A protein surface that mixes exposed hydrocarbon with charged groups asks two things of a binder: nonpolar side chains shaped to cover the greasy parts, and polar partners for the charges beside them. The site on transcription initiation factor IIE, alpha subunit, from Halostagnicola is such a surface, largely helical and rich in leucine, with lysine and glutamate close by. Here an 83-residue minibinder approaches it with two helices. All structures and binding outcomes below are computational predictions, not experimental measurements.

Target sequence: MSTASHDRAVPEQAFSGVSELESSKAKLVYLALLVTEEATTTELQRMLDLPKLTLLPILTSLVHQDLAQCTEDGYACQ

Starting binder: MSKRRKRRKQTTKEKIRIIMKLAQDVKRSIRRARRRGRDDEDVRYIMRKAIELFHLFERKFAAKKFSDGEEREFDREFDREDD

Predicted structure:
């Protein structure tokens, strides 16, 4: 049990505004892009077993955070 | 401008570090959820996919493997969660 300071930590960008499990799904999508380096949306759906309604908002969020970028055929990690 | 983001193309070594850190983040989130009594399909799904992606990462980068200790610890903590 580390007793880290209770003082205000540095401002941190967090996925904690959503549930932990939704944040973990976003991390899984990013992990998948890091491993494949570039993948189509269909490849990501098949690999992760996620519907487009779940996957596309995550990919958009990753692009907005500069962790991913759109490519002609899908998405790539930055 | 100092040490903000320099999100150019990442080298293979940097990518490996990010993958390991990200996998650890997912692992911690799973552990927290399970400590709160959640062990439903979403938790098992996330755990299974994290393990699958980590193994895929290992195979893709096998020629230049990251630290062996971190790999074993990652699998051990997921697989040895209390039954």
């Amino acid at each position: 049990m580390s007793t880290a300071s209770h003082d205000r930590a540095v401002p941190e960008q967090a996925f904690s505004g959503v549930s932990e499990l939704e944040s973990s799904k976003a991390k899984l999508v990013y992990l998948a892009l890091l491993v494949t380096e570039e993948a189509t949306t269909t490849e990501l759906q098949r690999m992760l077993d996620l519907p487009k309604l779940t996957l596309l908002p995550i990919l958009t969020s990753l692009v907005h955070q500069d962790l991913a970028q759109c490519t002609e055929d899908g998405y790539a990690c930055q | 401008m100092s040490k903000r983001r320099k999100r150019r193309k990442q080298t293979t070594k940097e990518k490996i570090r990010i993958i390991m850190k990200l996998a650890q983040d997912v692992k911690r989130s799973i552990r927290r959820a399970r400590r709160r009594g959640r062990d439903d399909e979403d938790v098992r799904y996330i755990m299974r996919k994290a393990i699958e992606l980590f193994h895929l990462f290992e195979r893709k980068f096998a020629a230049k493997k990251f630290s062996d200790g971190e790999e074993r610890e990652f699998d051990r903590e997921f697989d040895r969660e209390d039954d």

At the outset, the binder's first helix lies along target Lys27, Tyr30, Leu31 and Leu34, while its second runs from target Leu21 past Leu28 to Val35. Each round makes a swap in the template, the best design up to that point, and is judged against it. Swapped residues always belong to the binder.

Lys60Glu is inferior by the score. Lys60, on the second helix, donates a hydrogen bond to the backbone of target Val35, whereas glutamate keeps no lasting contact. A carboxylate cannot donate to a backbone carbonyl, which probably accounts for the decline. The template keeps lysine.

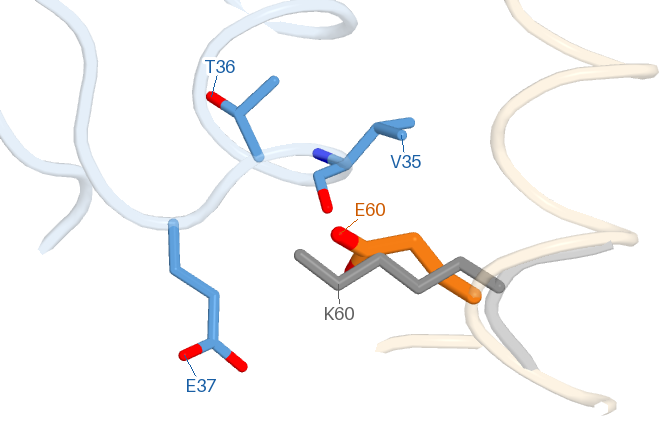
Lys60Glu beside target Val35, Thr36 and Glu37, with the old side chain in gray, the new one in orange and target residues in blue. These views use one predicted model apiece and draw its polar contacts as dashes; the discussion ignores those that don't recur across predictions.

With Leu56Ser, the modelled interface deteriorates. Leu56, one turn back along the same helix, rests against target Val35. Serine hardly reaches that valine, and binder Phe57 loses its contact there too. A short, polar side chain seems a poor cover for this nonpolar spot, so leucine stays.

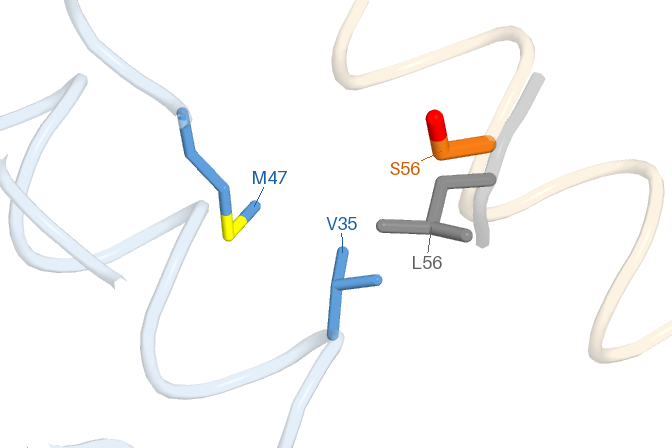
Leu56Ser, shown with target Val35 and Met47.

Ile46Phe ranks far lower. Ile46, on the second helix, nestles among target Leu21, Ser24, Lys25 and Leu28, and phenylalanine meets the same residues. The losses fall on its neighbors: binder Val43, Tyr45 and Leu53 part from target Leu21, Leu50 and Leu28, respectively. The ring may be too bulky for the space, propping the helix away from the surface. Isoleucine is retained.

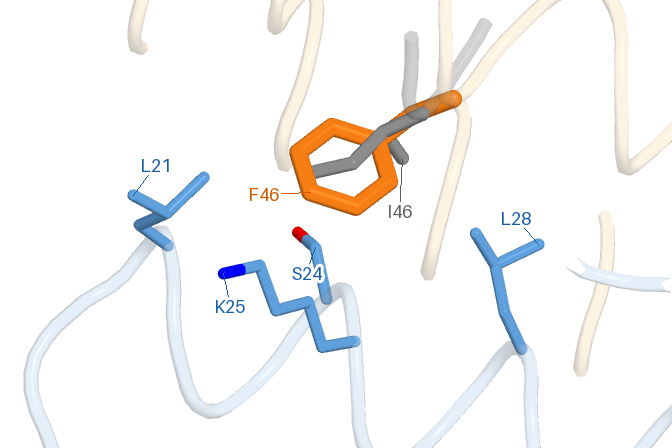
Ile46Phe among target Leu21, Ser24, Lys25 and Leu28.

Lys60Tyr is predicted to be very harmful. Tyrosine only grazes target Val35 and gives up the backbone hydrogen bond; a new one from binder Lys15 to the backbone of target Leu34 does not compensate. Both an acid and an aromatic residue lose the bond to Val35, suggesting that it depends on lysine's flexible reach and terminal donor group. Lys60 remains.

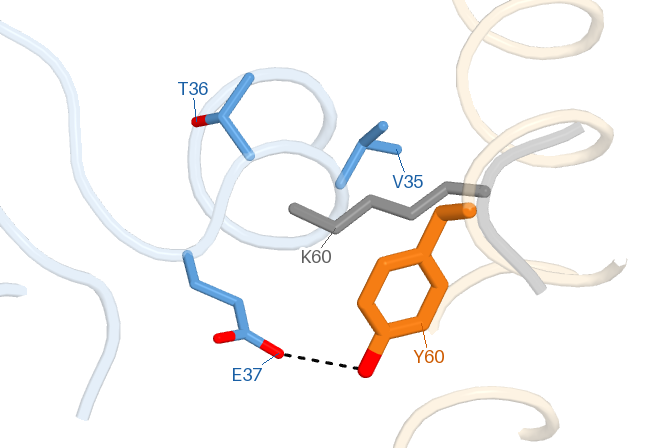
Lys60Tyr near target Val35, Thr36 and Glu37.

Leu22Met ranks lower than the template. Leu22, on the first helix, sits against target Lys27, Tyr30 and Leu31. Methionine keeps these partners and extends to target Phe15. Elsewhere, binder Arg32 settles against target Glu20, while binder Ile18 leaves target Leu34. This mixture of gains and losses offers no clear explanation, and the swap is not adopted.

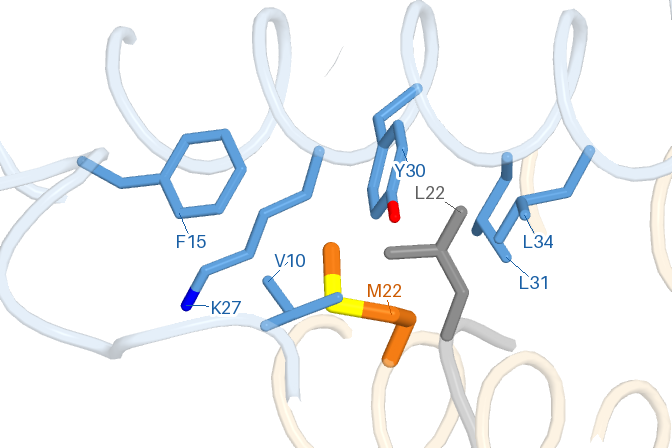
Leu22Met with target Val10, Phe15, Lys27, Tyr30, Leu31 and Leu34.

Lys15Gly makes the modelled interface deteriorate sharply. Lys15 does two jobs on the first helix: it leans on target Leu34 and forms a salt bridge with target Glu37. Glycine does neither, and binder Leu56 also slips off target Val35. The missing side chain is a likely cause, although glycine can also destabilize a helix. The template is unchanged.

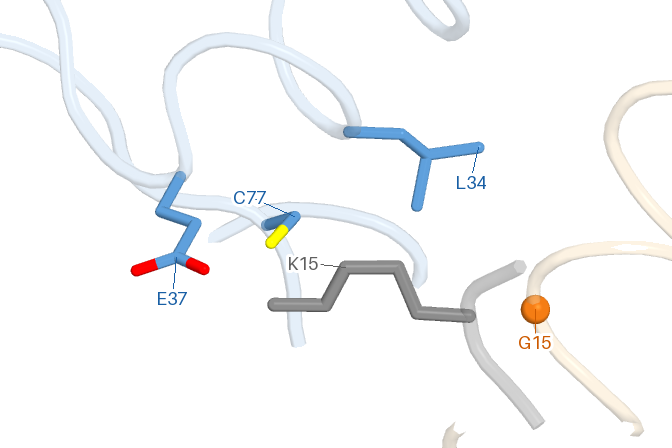
Lys15Gly beside target Leu34, Glu37 and Cys77.

Lys49Gly is far inferior by the score. In the template, Lys49 of the second helix lies across target Leu28 and Leu48 and hydrogen-bonds to the backbone of target Met47, making use of both its hydrocarbon stem and its charged tip. With glycine, the model cannot place the binder reliably, so no new contacts can be described. Lost interactions and a floppier helix could both contribute. Lysine is kept.

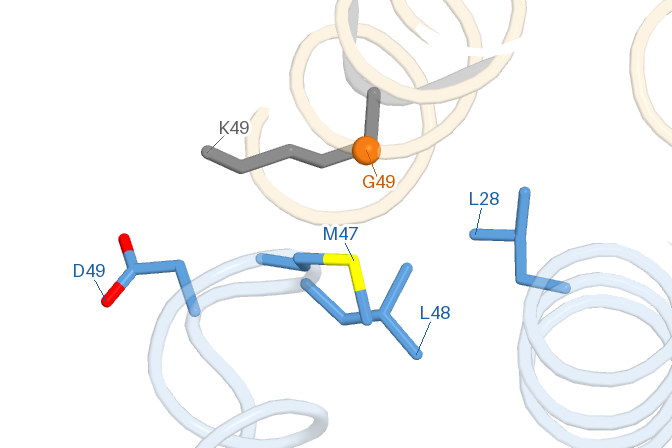
Lys49Gly with target Leu28, Met47, Leu48 and Asp49.

Lys15Ala ranks far lower. Like glycine, alanine holds neither target Leu34 nor Glu37, and binder Leu56 again loses target Val35. A new salt bridge between binder Lys49 and target Asp49 does not rescue the design. Because alanine favors helices, the two swaps at position 15 together point to the lysine side chain itself, more than to backbone flexibility. Lys15 stays in the template.

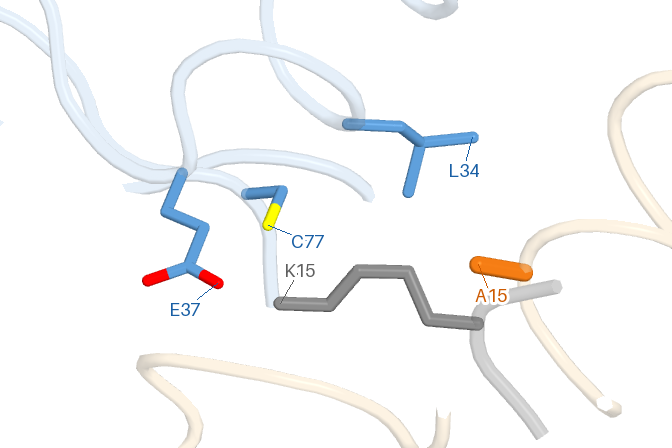
Lys15Ala beside target Leu34, Glu37 and Cys77.

Tyr45Trp is predicted to be harmless, though no better. Tyr45, on the second helix, contacts target Lys25, Leu48 and Leu50 and hydrogen-bonds to the Leu48 backbone. Tryptophan, also an aromatic donor, preserves all of this and adds target Leu28. Binder Val26 picks up target Ser24 and Leu28, while binder Ile18 loses target Leu34 and binder Lys49 loses target Leu28. These shifts appear to cancel, and tyrosine is retained.

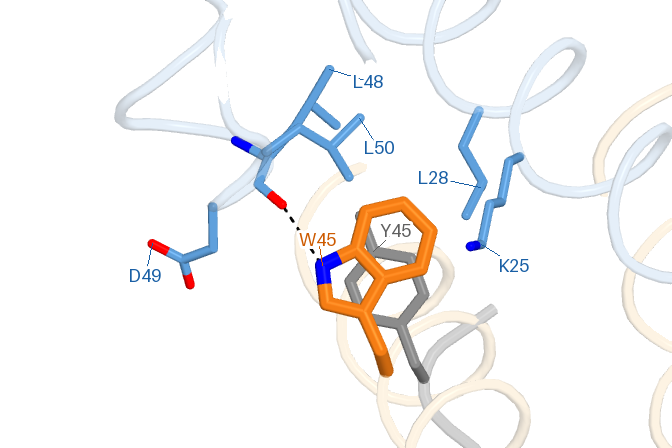
Tyr45Trp among target Lys25, Leu28, Leu48, Asp49 and Leu50.

Ile18Val leaves the ranking essentially unchanged. Both branched, nonpolar side chains reach from the first helix to target Leu34, so the extra carbon of isoleucine appears dispensable. With nothing gained, the template keeps Ile18.

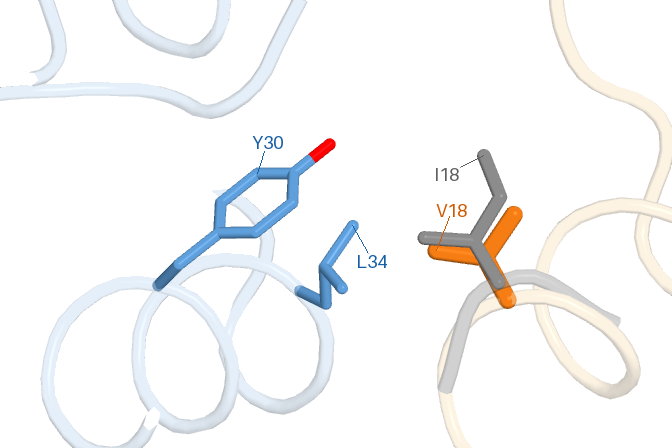
Ile18Val next to target Tyr30 and Leu34.

With Ala33Leu, the modelled interface improves. Ala33, late in the first helix, only brushes target Glu20, whereas leucine makes full contact with target Gly17 and Glu20. Binder Arg32 also closes in on Glu20, and binder Asp42 replaces Val43 against target Leu21. Glycine leaves room on a protein's surface, and the longer side chain plausibly fills space that alanine left empty. This variant becomes the template.

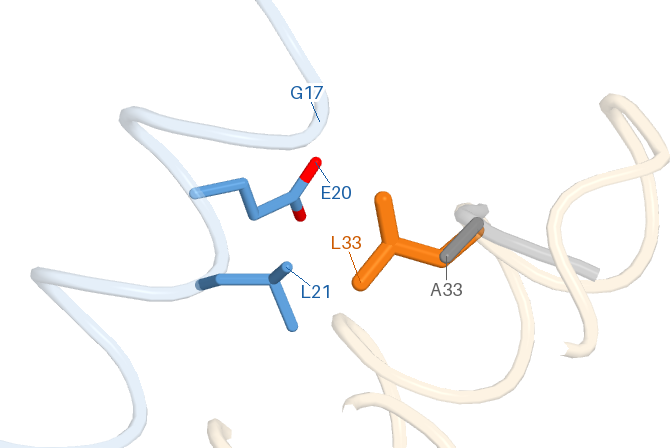
Ala33Leu with target Gly17, Glu20 and Leu21.

Arg38Ala is superior by the score. Arg38, in the loop between the helices, skims target Gly17, Val18 and Leu21; alanine has no persistent partner. Meanwhile, binder Ser29 trades its contact with target Glu20 for a hydrogen bond to target Lys27. Removing a large charged group from an uncharged patch may let this end of the binder settle, although the benefit is indirect and its cause uncertain. The new template carries Ala33Leu + Arg38Ala.

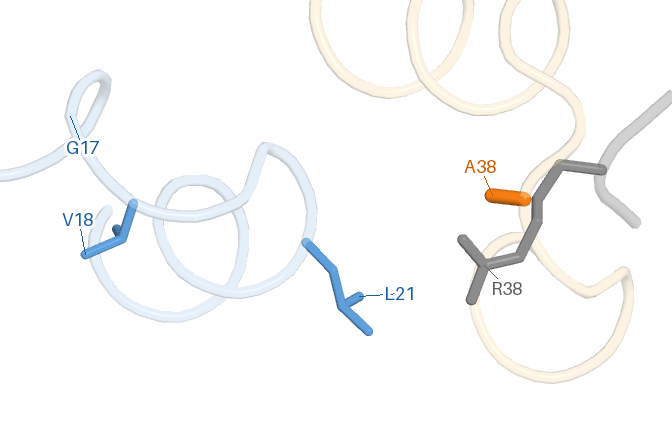
Arg38Ala near target Gly17, Val18 and Leu21.

Arg8Asn is neutral by the score. Arg8, in the stretch before the first helix, makes only glancing contact with target Gln69 and Gln78, and asparagine engages nothing consistently. So peripheral a position seems to contribute little either way. Arginine stays.

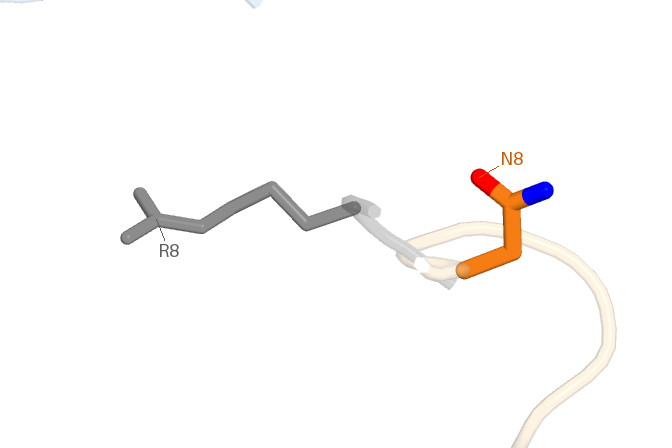
Arg8Asn, with the old binder superimposed on the new pose and no target residue near enough to draw.

Leu53Ala is predicted to be severely harmful. Leu53 projects from the second helix into a nonpolar patch formed by target Leu28, Leu31 and Ala32. With alanine, the model finds no trustworthy arrangement of the complex. Since alanine suits a helix well, the likely cause is the loss of hydrocarbon from the center of the interface. The template keeps leucine.

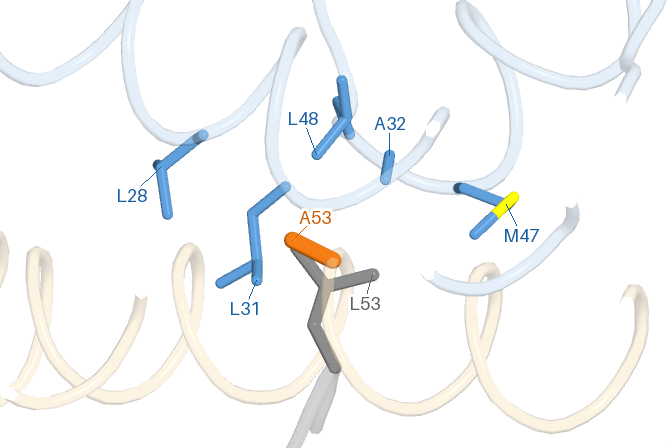
Leu53Ala, with the variant superimposed on the earlier design's pose beside target Leu28, Leu31, Ala32, Met47 and Leu48.

Leu33Phe ranks much lower. In the current template, Leu33 lies against target Glu20 and Leu21. Phenylalanine touches the same pair, but the hydrogen bond from binder Ser29 to target Lys27 disappears. The gain from enlarging alanine evidently has a limit: a broad, rigid ring may disturb the seating of the first helix. Leu33 remains.

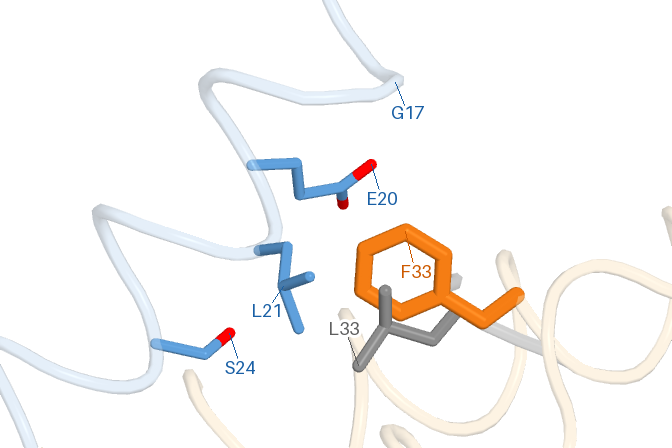
Leu33Phe with target Gly17, Glu20, Leu21 and Ser24.

Leu33Met is predicted to make little difference. Methionine, flexible and close to leucine in volume, keeps the contacts with target Glu20 and Leu21. Taken with alanine and phenylalanine, it suggests that position 33 suits a medium-sized, nonaromatic hydrophobic residue. The template is left as it is.

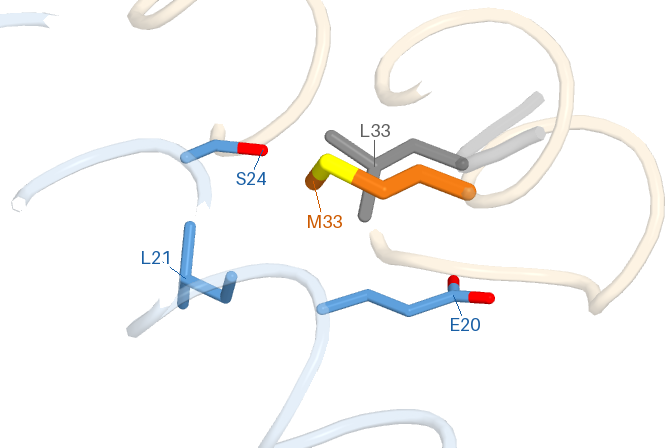
Leu33Met with target Glu20, Leu21 and Ser24.

Leu22Met, now made on the template carrying Ala33Leu + Arg38Ala, ranks about level with it. Methionine keeps target Lys27 and Tyr30 but exchanges Leu31 for Leu34. Binder Asp25 gains a salt bridge to target Lys27, and binder Tyr45 reaches target Leu28. The same swap ranked lower on the starting design, so its effect may depend on the surrounding residues. It brings no advantage in either setting, and leucine stays.

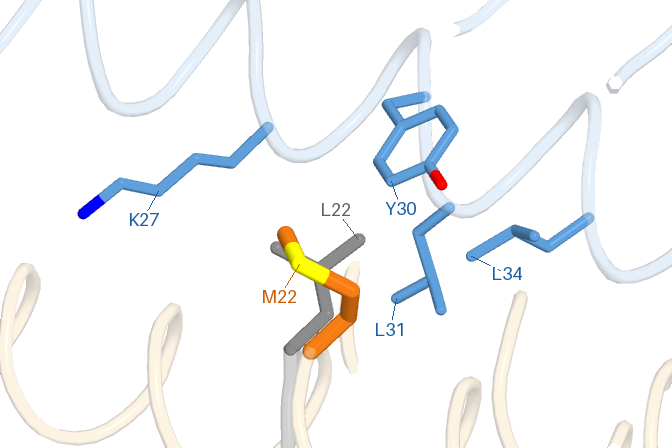
Leu22Met with target Lys27, Tyr30, Leu31 and Leu34.

The best design overall is Ala33Leu + Arg38Ala, which ranks far higher than the starting binder and has a confidently predicted interface.

Final binder: MSKRRKRRKQTTKEKIRIIMKLAQDVKRSIRRLRRRGADDEDVRYIMRKAIELFHLFERKFAAKKFSDGEEREFDREFDREDD

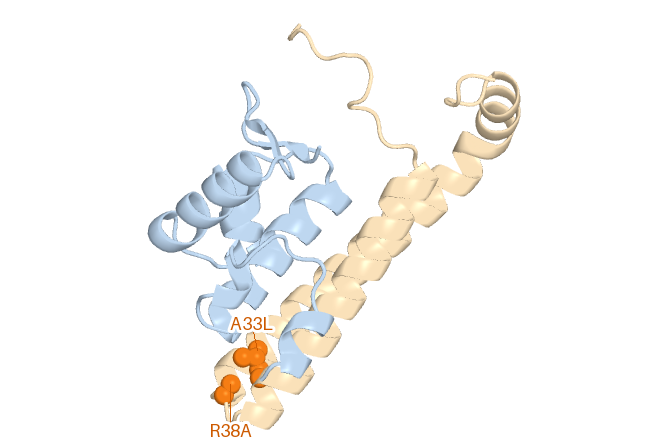
The whole final complex, with the target in pale blue, the binder in pale orange and the side chains that differ from the start as orange spheres.

For this target, the predictions favor a closely fitted aliphatic core. On the binder's second helix, that means isoleucine at 46 between target Leu21 and Leu28, leucine at 53 against target Leu28, Leu31 and Ala32, and leucine at 56 on target Val35. On the first helix, they favor leucine at 22, and leucine or methionine at 33 against target Glu20 and Leu21. Binder position 18 accepts isoleucine or valine, and position 45 accepts tyrosine or tryptophan, either of which can hydrogen-bond to the target's Leu48 backbone.

Around that core, the predictions favor lysine at binder positions 15, 49 and 60, reaching target Glu37 and the backbones of target Met47 and Val35, respectively. In the final model, binder Ser29, Arg32 and Arg36 also make polar contacts with target Glu20, although no swap tests them. Alanine is preferred to arginine at loop position 38, while position 8 seems to matter little. The changes to avoid, by these predictions, are phenylalanine at 33 or 46, small residues in place of Leu53 or Leu56, and replacements that strip the three lysines of their polar contacts.